# Fitting a nanobody to a PqqD family protein

The surface this nanobody covers is made mostly of β-strands, with adjoining loops and a short piece of helix. It belongs to a PqqD family protein from the Bacillus cereus group.

Target sequence: MIIRQNDMVSSTIHDEEVVLLDMSKEIYYGLEGATMLLWNELSDGPVDTIKILEKWKSKYDHSEEEVEHIFSQSLHELTSRDLVVIDT

Starting nanobody: QVQLQESGGGLVQPGGSLRLSCIASGRSISTYAVGWFRQVPGKERTFVSGIGRSIDTTYYVNSVKGRFTISRDRAKNTVYLQMNSLKPEDTAVYYCAANGKTESSPYWGQGTQVTVSS

The predicted pose of the binder on its target:
Amino acid sequence: MIIRQNDMVSSTIHDEEVVLLDMSKEIYYGLEGATMLLWNELSDGPVDTIKILEKWKSKYDHSEEEVEHIFSQSLHELTSRDLVVIDT
Amino acid sequence: QVQLQESGGGLVQPGGSLRLSCIASGRSISTYAVGWFRQVPGKERTFVSGIGRSIDTTYYVNSVKGRFTISRDRAKNTVYLQMNSLKPEDTAVYYCAANGKTESSPYWGQGTQVTVSS
Repeated sequence: MIIRQNDMVSSTIHDEEVVLLDMSKEIYYGLEGATMLLWNELSDGPVDTIKILEKWKSKYDHSEEEVEHIFSQSLHELTSRDLVVIDT
Repeated sequence: QVQLQESGGGLVQPGGSLRLSCIASGRSISTYAVGWFRQVPGKERTFVSGIGRSIDTTYYVNSVKGRFTISRDRAKNTVYLQMNSLKPEDTAVYYCAANGKTESSPYWGQGTQVTVSS
């Protein structure tokens, strides 16, 4: 599936976290860990989730099942807050 | 380093129309998210409408859907809010705000008064 950052959300990097501002809601969020990594994968525009998963499976010393689980949790966290949008 | 200037406010009767402009200077805002907000004295400023950074996805609060239209003219570094079918409850100071992809806070204009009254 194709996912992207919400166009009304901006981000600033502070040490090991990313601070997000959703202009339409005037709400700040802090991201760190895998959720921050997923957010950063989308910095240059929409990406196919298959490509992100392949990258993570090759990069991290985890089983493919663990990587898929971490990815799914991170994506759910971002989409449930409208920070990431799924294209149809 | 971005300066925003709103214009186009004024006094109008119910059912009337106004077009607000938000002109940016100092830097191009062609890739900025831009929003219109309004504030009634004694209340918090609230979001009205927005236009996204890279694709011109438009956003509206329910109370203005079908009446207001946001648009962008990248050549003029300007964002517009066309306000039709105005109601007394639309009376407020209208602010524009622009936020770049990696900026921690928006740039704000000074505001323009819109008054809808018979």

On the target, the strands present Ser10, Leu21, Glu26 and Tyr28, a loop carries Asn6, Asp7 and Met8, and the helical piece holds Met23 and Ser24. Numbering runs sequentially along each chain and follows no antibody scheme.

All structures and binding outcomes here are computed predictions, and none has been measured. Each variant is made from the running best, initially the starting nanobody, which the calculation cannot place reliably on the target.

## 1. A97P

Replacing Ala97, at the start of the binder's CDR3, with proline is disfavored by the calculation. Neither version settles into a dependable pose, so there are no contacts to explain the difference. Ala97 stays.

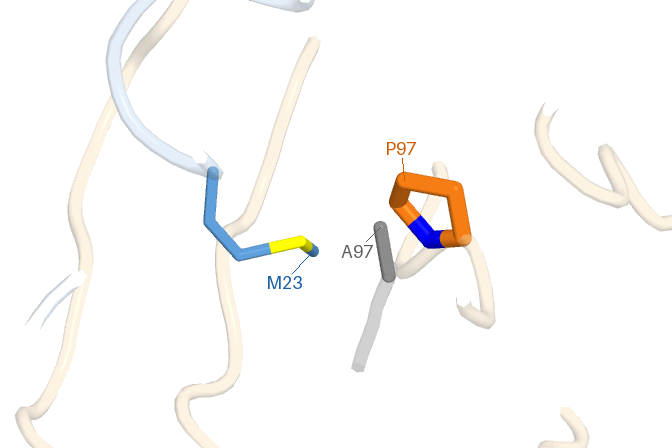
A97P near target Met23, with the old binder laid onto the new pose, the old side chain in gray, the new one in orange and the target in blue. In every panel, a dashed line is a polar contact in that particular model; only those that persist from model to model count as bonds in the text.

## 2. P106I

The CDR3 replacement P106I ranks higher and becomes the running best. The nanobody now has a credible pose, with Ile106 resting against target Leu21 and Met23. A branched hydrocarbon suits these nonpolar neighbours, although releasing the backbone from the proline ring may also contribute.

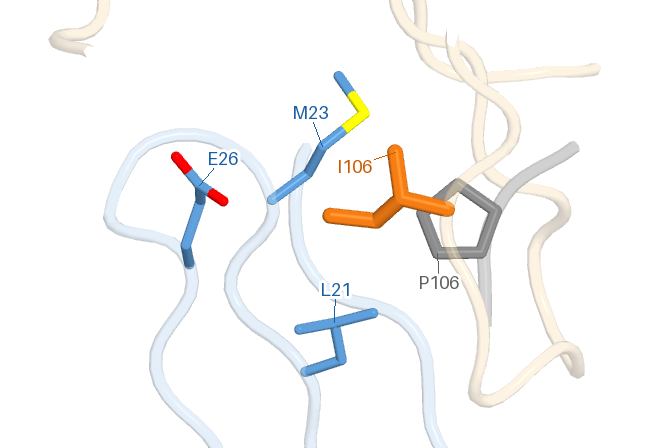
P106I beside target Leu21, Met23 and Glu26.

## 3. R53Y

With R53Y in CDR2, the modelled interaction is essentially unchanged. Binder Arg53 hydrogen-bonds to the backbone of target Asp7 and Val9 and leans on Ser10. Tyrosine instead lies along the target from Asp7 to Ser10, bonding to the Ser10 backbone and, through its own backbone, to Asp7.

Elsewhere, binder Tyr59 gains a hydrogen bond to target Asn6, while binder Phe37 leaves target Met23 and binder Lys101 loses its bond to target Ser43. The gains and losses appear to cancel, and Arg53 is kept.

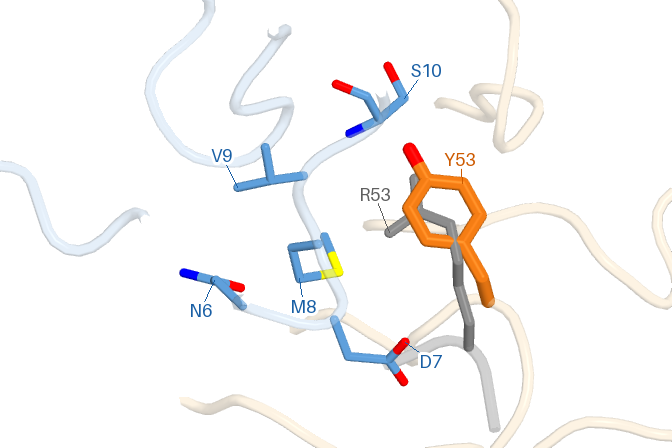
R53Y with the target stretch from Asn6 to Ser10.

## 4. G52I

G52I, also in CDR2, is predicted to weaken binding greatly. Binder Gly52 only grazes target Asp7 and Met8, and with isoleucine there the nanobody can no longer be placed with confidence. That light contact probably marks a close approach with little room for a side chain.

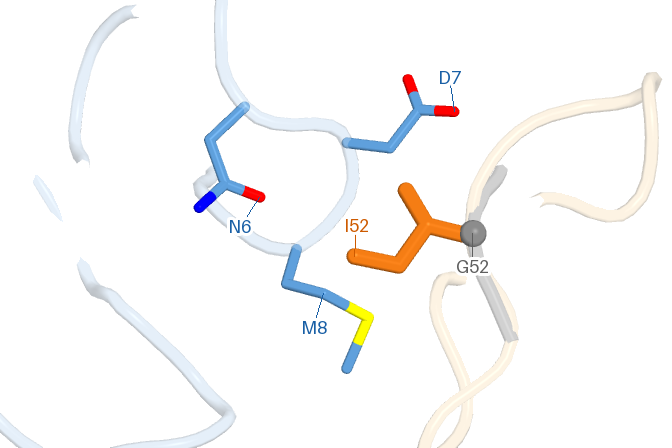
G52I laid onto the earlier design's pose, with target Asn6, Asp7 and Met8.

## 5. G52L

The G52L variant ranks far lower than the running best. Glycine's glancing contact with target Asp7 and Met8 again gives way to an uncertain pose. Leucine branches farther from the backbone than isoleucine does, so β-branching alone is unlikely to be the trouble.

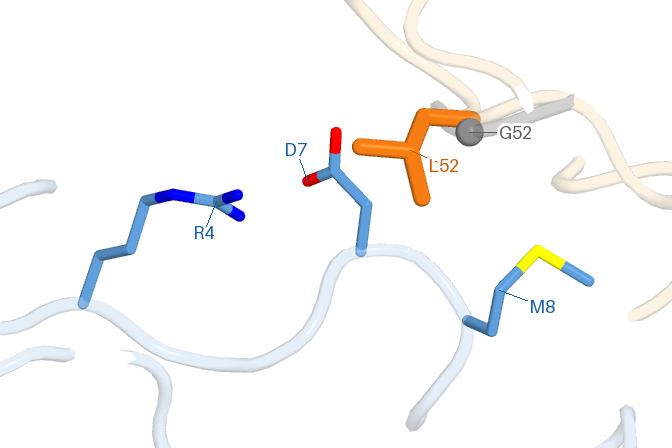
G52L superposed on the earlier design's pose, with target Arg4, Asp7 and Met8.

## 6. A33H

In CDR1, A33H is strongly disfavored. The methyl group of binder Ala33 sits against target Met8, whereas the histidine variant has no reliable placement. A larger, more polar ring presumably fits poorly against the methionine, and Ala33 is retained.

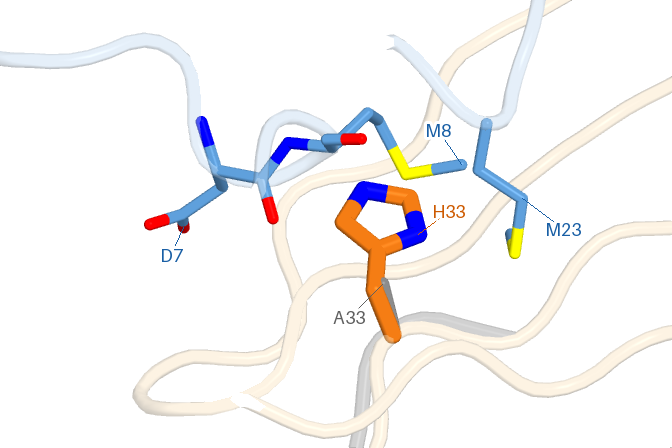
A33H laid onto the earlier design's pose, with target Asp7, Met8 and Met23.

## 7. G52P

A nanobody carrying G52P is expected to be a much weaker binder. The pose that brings Gly52 up to target Asp7 and Met8 is no longer well defined. Proline both adds bulk and restricts the backbone, so glycine may matter for its size, its conformational freedom or both.

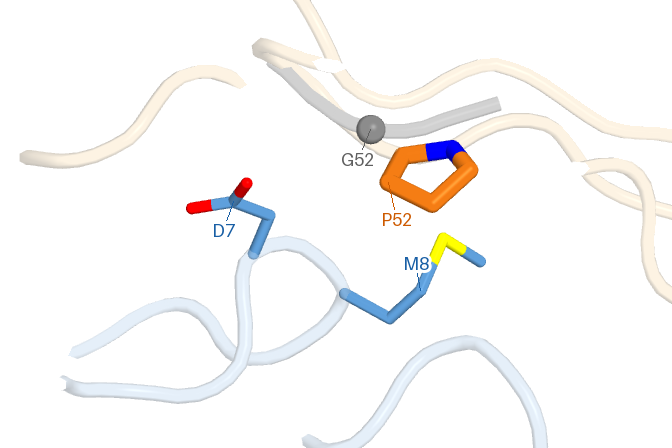
G52P next to target Asp7 and Met8.

## 8. E103D

E103D in CDR3 is favored by the calculation and joins Ile106 in the running best. Glutamate and aspartate both hydrogen-bond to target Ser10 through their backbone, so the contacts do not explain the gain. The shorter side chain may hold the same charge in a better place, but that is conjecture.

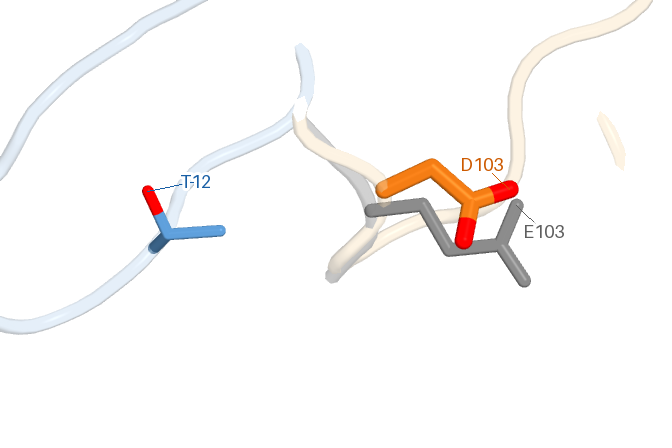
E103D near target Thr12.

## 9. G100S

The modelled interaction gets much weaker with G100S in CDR3. Serine, like glycine, only brushes target Ser10, but binder Arg53 stops packing against that residue and binder Asn99 comes away from target Met23. These indirect losses suggest that Gly100 permits a loop shape that serine disturbs. The glycine stays.

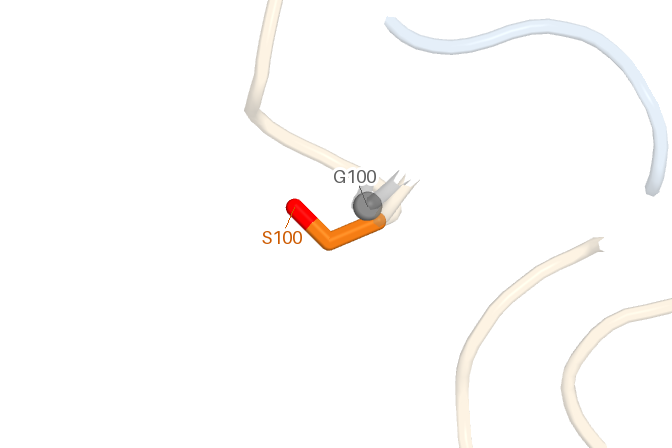
G100S, with no target residue close enough to be drawn.

## 10. G52F

The CDR2 replacement G52F ranks far below the running best. Where glycine skims target Asp7 and Met8, the aromatic ring leaves the nanobody without a trustworthy pose. Phenylalanine thus behaves like isoleucine, leucine and proline, consistent with a tight space beside the target loop.

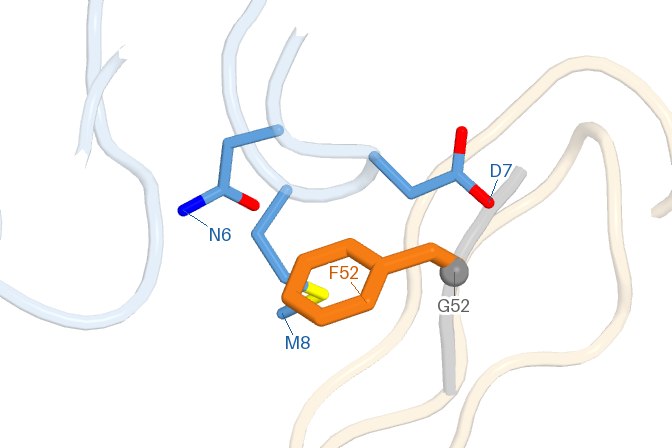
G52F overlaid on the earlier design's pose, with target Asn6, Asp7 and Met8.

## 11. N99L

N99L in CDR3 is predicted to strengthen binding greatly and is carried forward with Asp103 and Ile106. Binder Asn99 hydrogen-bonds to target Ser10 and rests on Met23. Leucine gives up the hydrogen bond and nestles against target Ser10, Leu21 and Met23.

Fuller coverage of this nonpolar patch seems to outweigh both the lost bond and the packing of binder Arg53 against target Ser10, which also disappears.

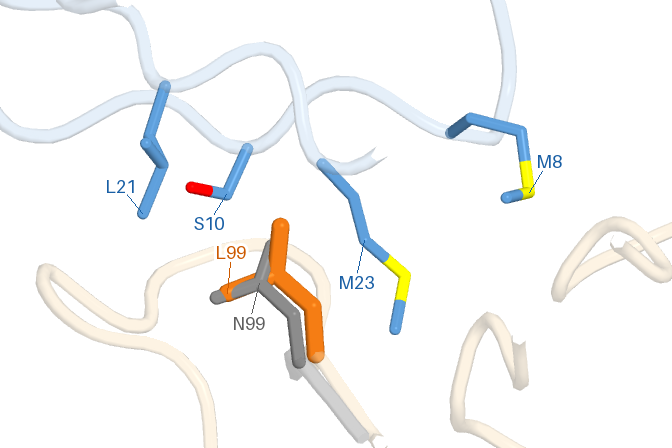
N99L among target Met8, Ser10, Leu21 and Met23.

## 12. D103I

The calculation strongly disfavors D103I in CDR3. Binder Asp103 makes a backbone hydrogen bond to target Ser10, while the isoleucine variant cannot be positioned with any certainty. A nonpolar side chain may fail to support the local loop conformation, so the aspartate remains.

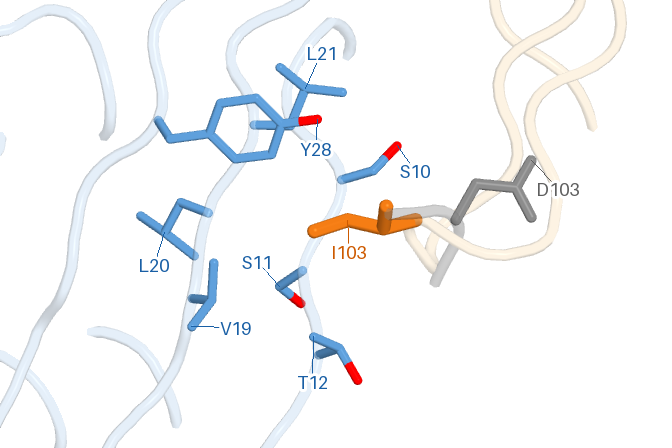
D103I with nearby target residues, including Ser10, Thr12, Leu21 and Tyr28.

## 13. Y59M

Y59M in CDR2 is expected to give a weaker binder. Tyr59 lies against target Met8, whereas methionine contacts target Ser24 instead. The backbone of binder Ile55 gains a hydrogen bond to target Asp7, which apparently does not make up for removing the aromatic ring.

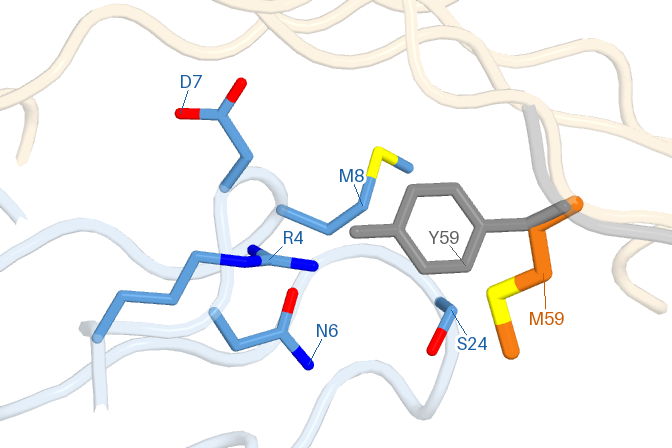
Y59M with target Arg4, Asn6, Asp7, Met8 and Ser24.

## 14. Y59V

The Y59V variant ranks lower than the running best. Valine keeps a contact with target Met8, and the bond from binder Ile55 to target Asp7 appears again. Simply touching that methionine seems insufficient, and tyrosine's broad face probably makes the better partner. Tyr59 is kept.

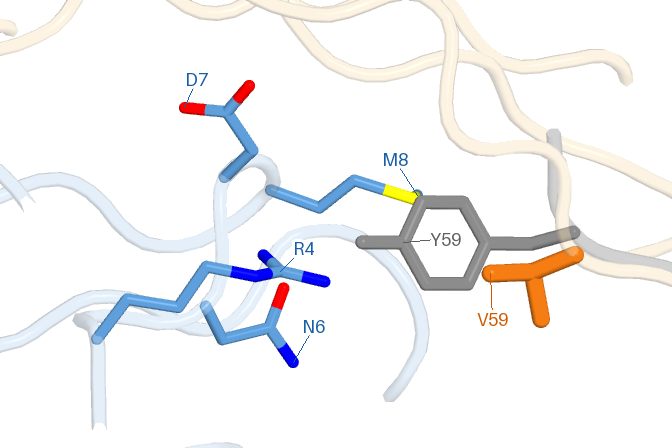
Y59V with target Arg4, Asn6, Asp7 and Met8.

## 15. S105A

Predicted binding stays about level with S105A in CDR3. Serine and alanine are both only marginally in contact with target Leu21 and Tyr28, suggesting that the hydroxyl contributes little. The running best retains Ser105.

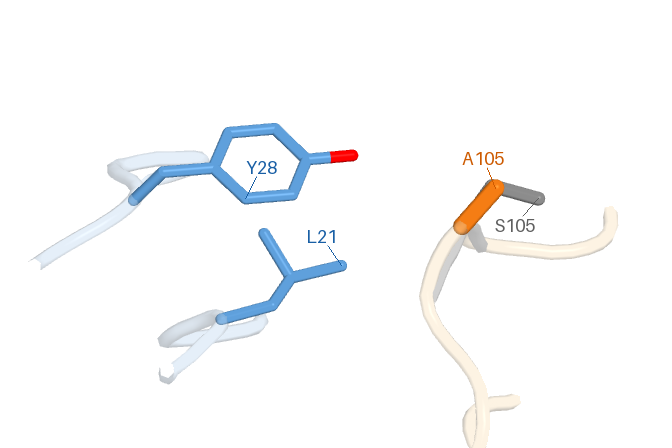
S105A beside target Leu21 and Tyr28.

## 16. D103L

With D103L, the modelled interaction becomes far weaker, and the replacement is dropped. The backbone bond to target Ser10 survives, and binder Arg53 even gains hydrogen bonds to target Gln5 and the Asn6 backbone, so the contacts do not account for the result. Taken with the glutamate and isoleucine variants, it points to a preference for a short, acidic side chain here.

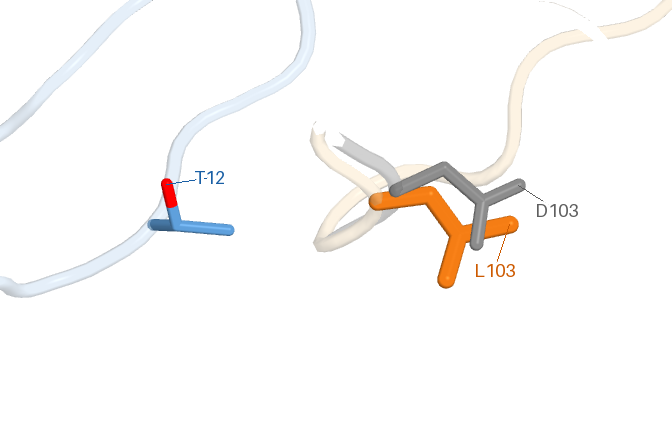
D103L near target Thr12.

## 17. I106V

I106V in CDR3 is predicted to weaken binding sharply. In the running best, Ile106 presses against target Met23, while valine scarcely reaches either that residue or Leu21. Valine is smaller by just a methylene group, so reach appears to matter as well as nonpolar character. Ile106 stays.

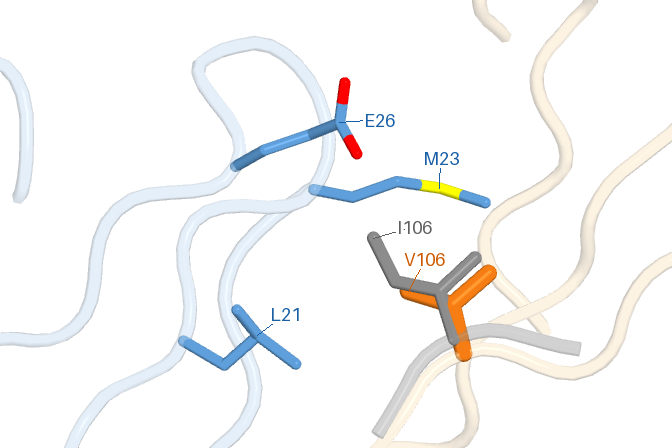
I106V beside target Leu21, Met23 and Glu26.

## The resulting design and what the target wants

The best design overall combines N99L, E103D and P106I. It ranks far higher than the starting nanobody, and its interface is predicted with confidence.

Final sequence: QVQLQESGGGLVQPGGSLRLSCIASGRSISTYAVGWFRQVPGKERTFVSGIGRSIDTTYYVNSVKGRFTISRDRAKNTVYLQMNSLKPEDTAVYYCAALGKTDSSIYWGQGTQVTVSS

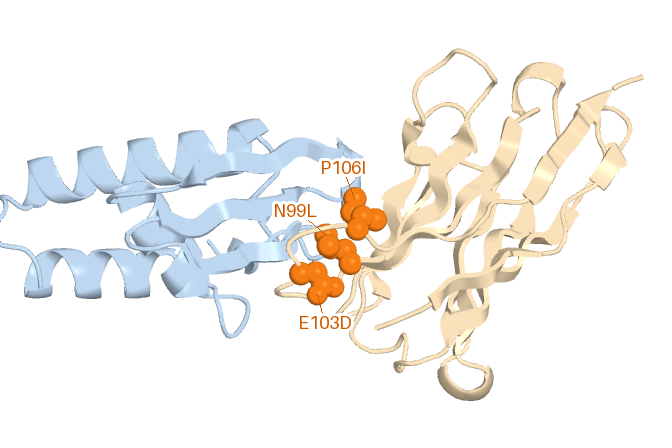
The whole final complex, with the target in pale blue, the binder in pale orange and the side chains that differ from the start as orange spheres.

The predictions favor nonpolar CDR3 side chains long enough to cover the target's Leu21 and Met23 patch: leucine at binder position 99 and isoleucine at 106. Framework residues, none of them varied here, extend the interface. Binder Phe37 meets target Met23 and Glu26, and binder Phe47 meets target Met8 and Ser24. Target Glu26 also lies against binder Trp108 and forms a salt bridge with binder Arg45.

The polar contacts rely heavily on backbone atoms. Binder Lys101 bonds to target Ser11 and Ser43, binder Asp103 to target Ser10, and binder Ser104 to target Tyr28. Even so, the side chain at binder position 103 matters, with aspartate favored over glutamate. Around target Met8, the calculation prefers the binder's small Ala33 and aromatic Tyr59. There is some latitude at binder position 53, where arginine and tyrosine rank alike, and at 105, where serine and alanine do.

The predictions argue against adding bulk at binder Gly52, Gly100 or Ala33, putting a branched hydrocarbon at 103, removing the ring at 59, or shortening Ile106. They favor added hydrophobic surface where it reaches the Leu21 and Met23 patch, and small residues where the binder passes close to the target's Asp7 and Met8 loop.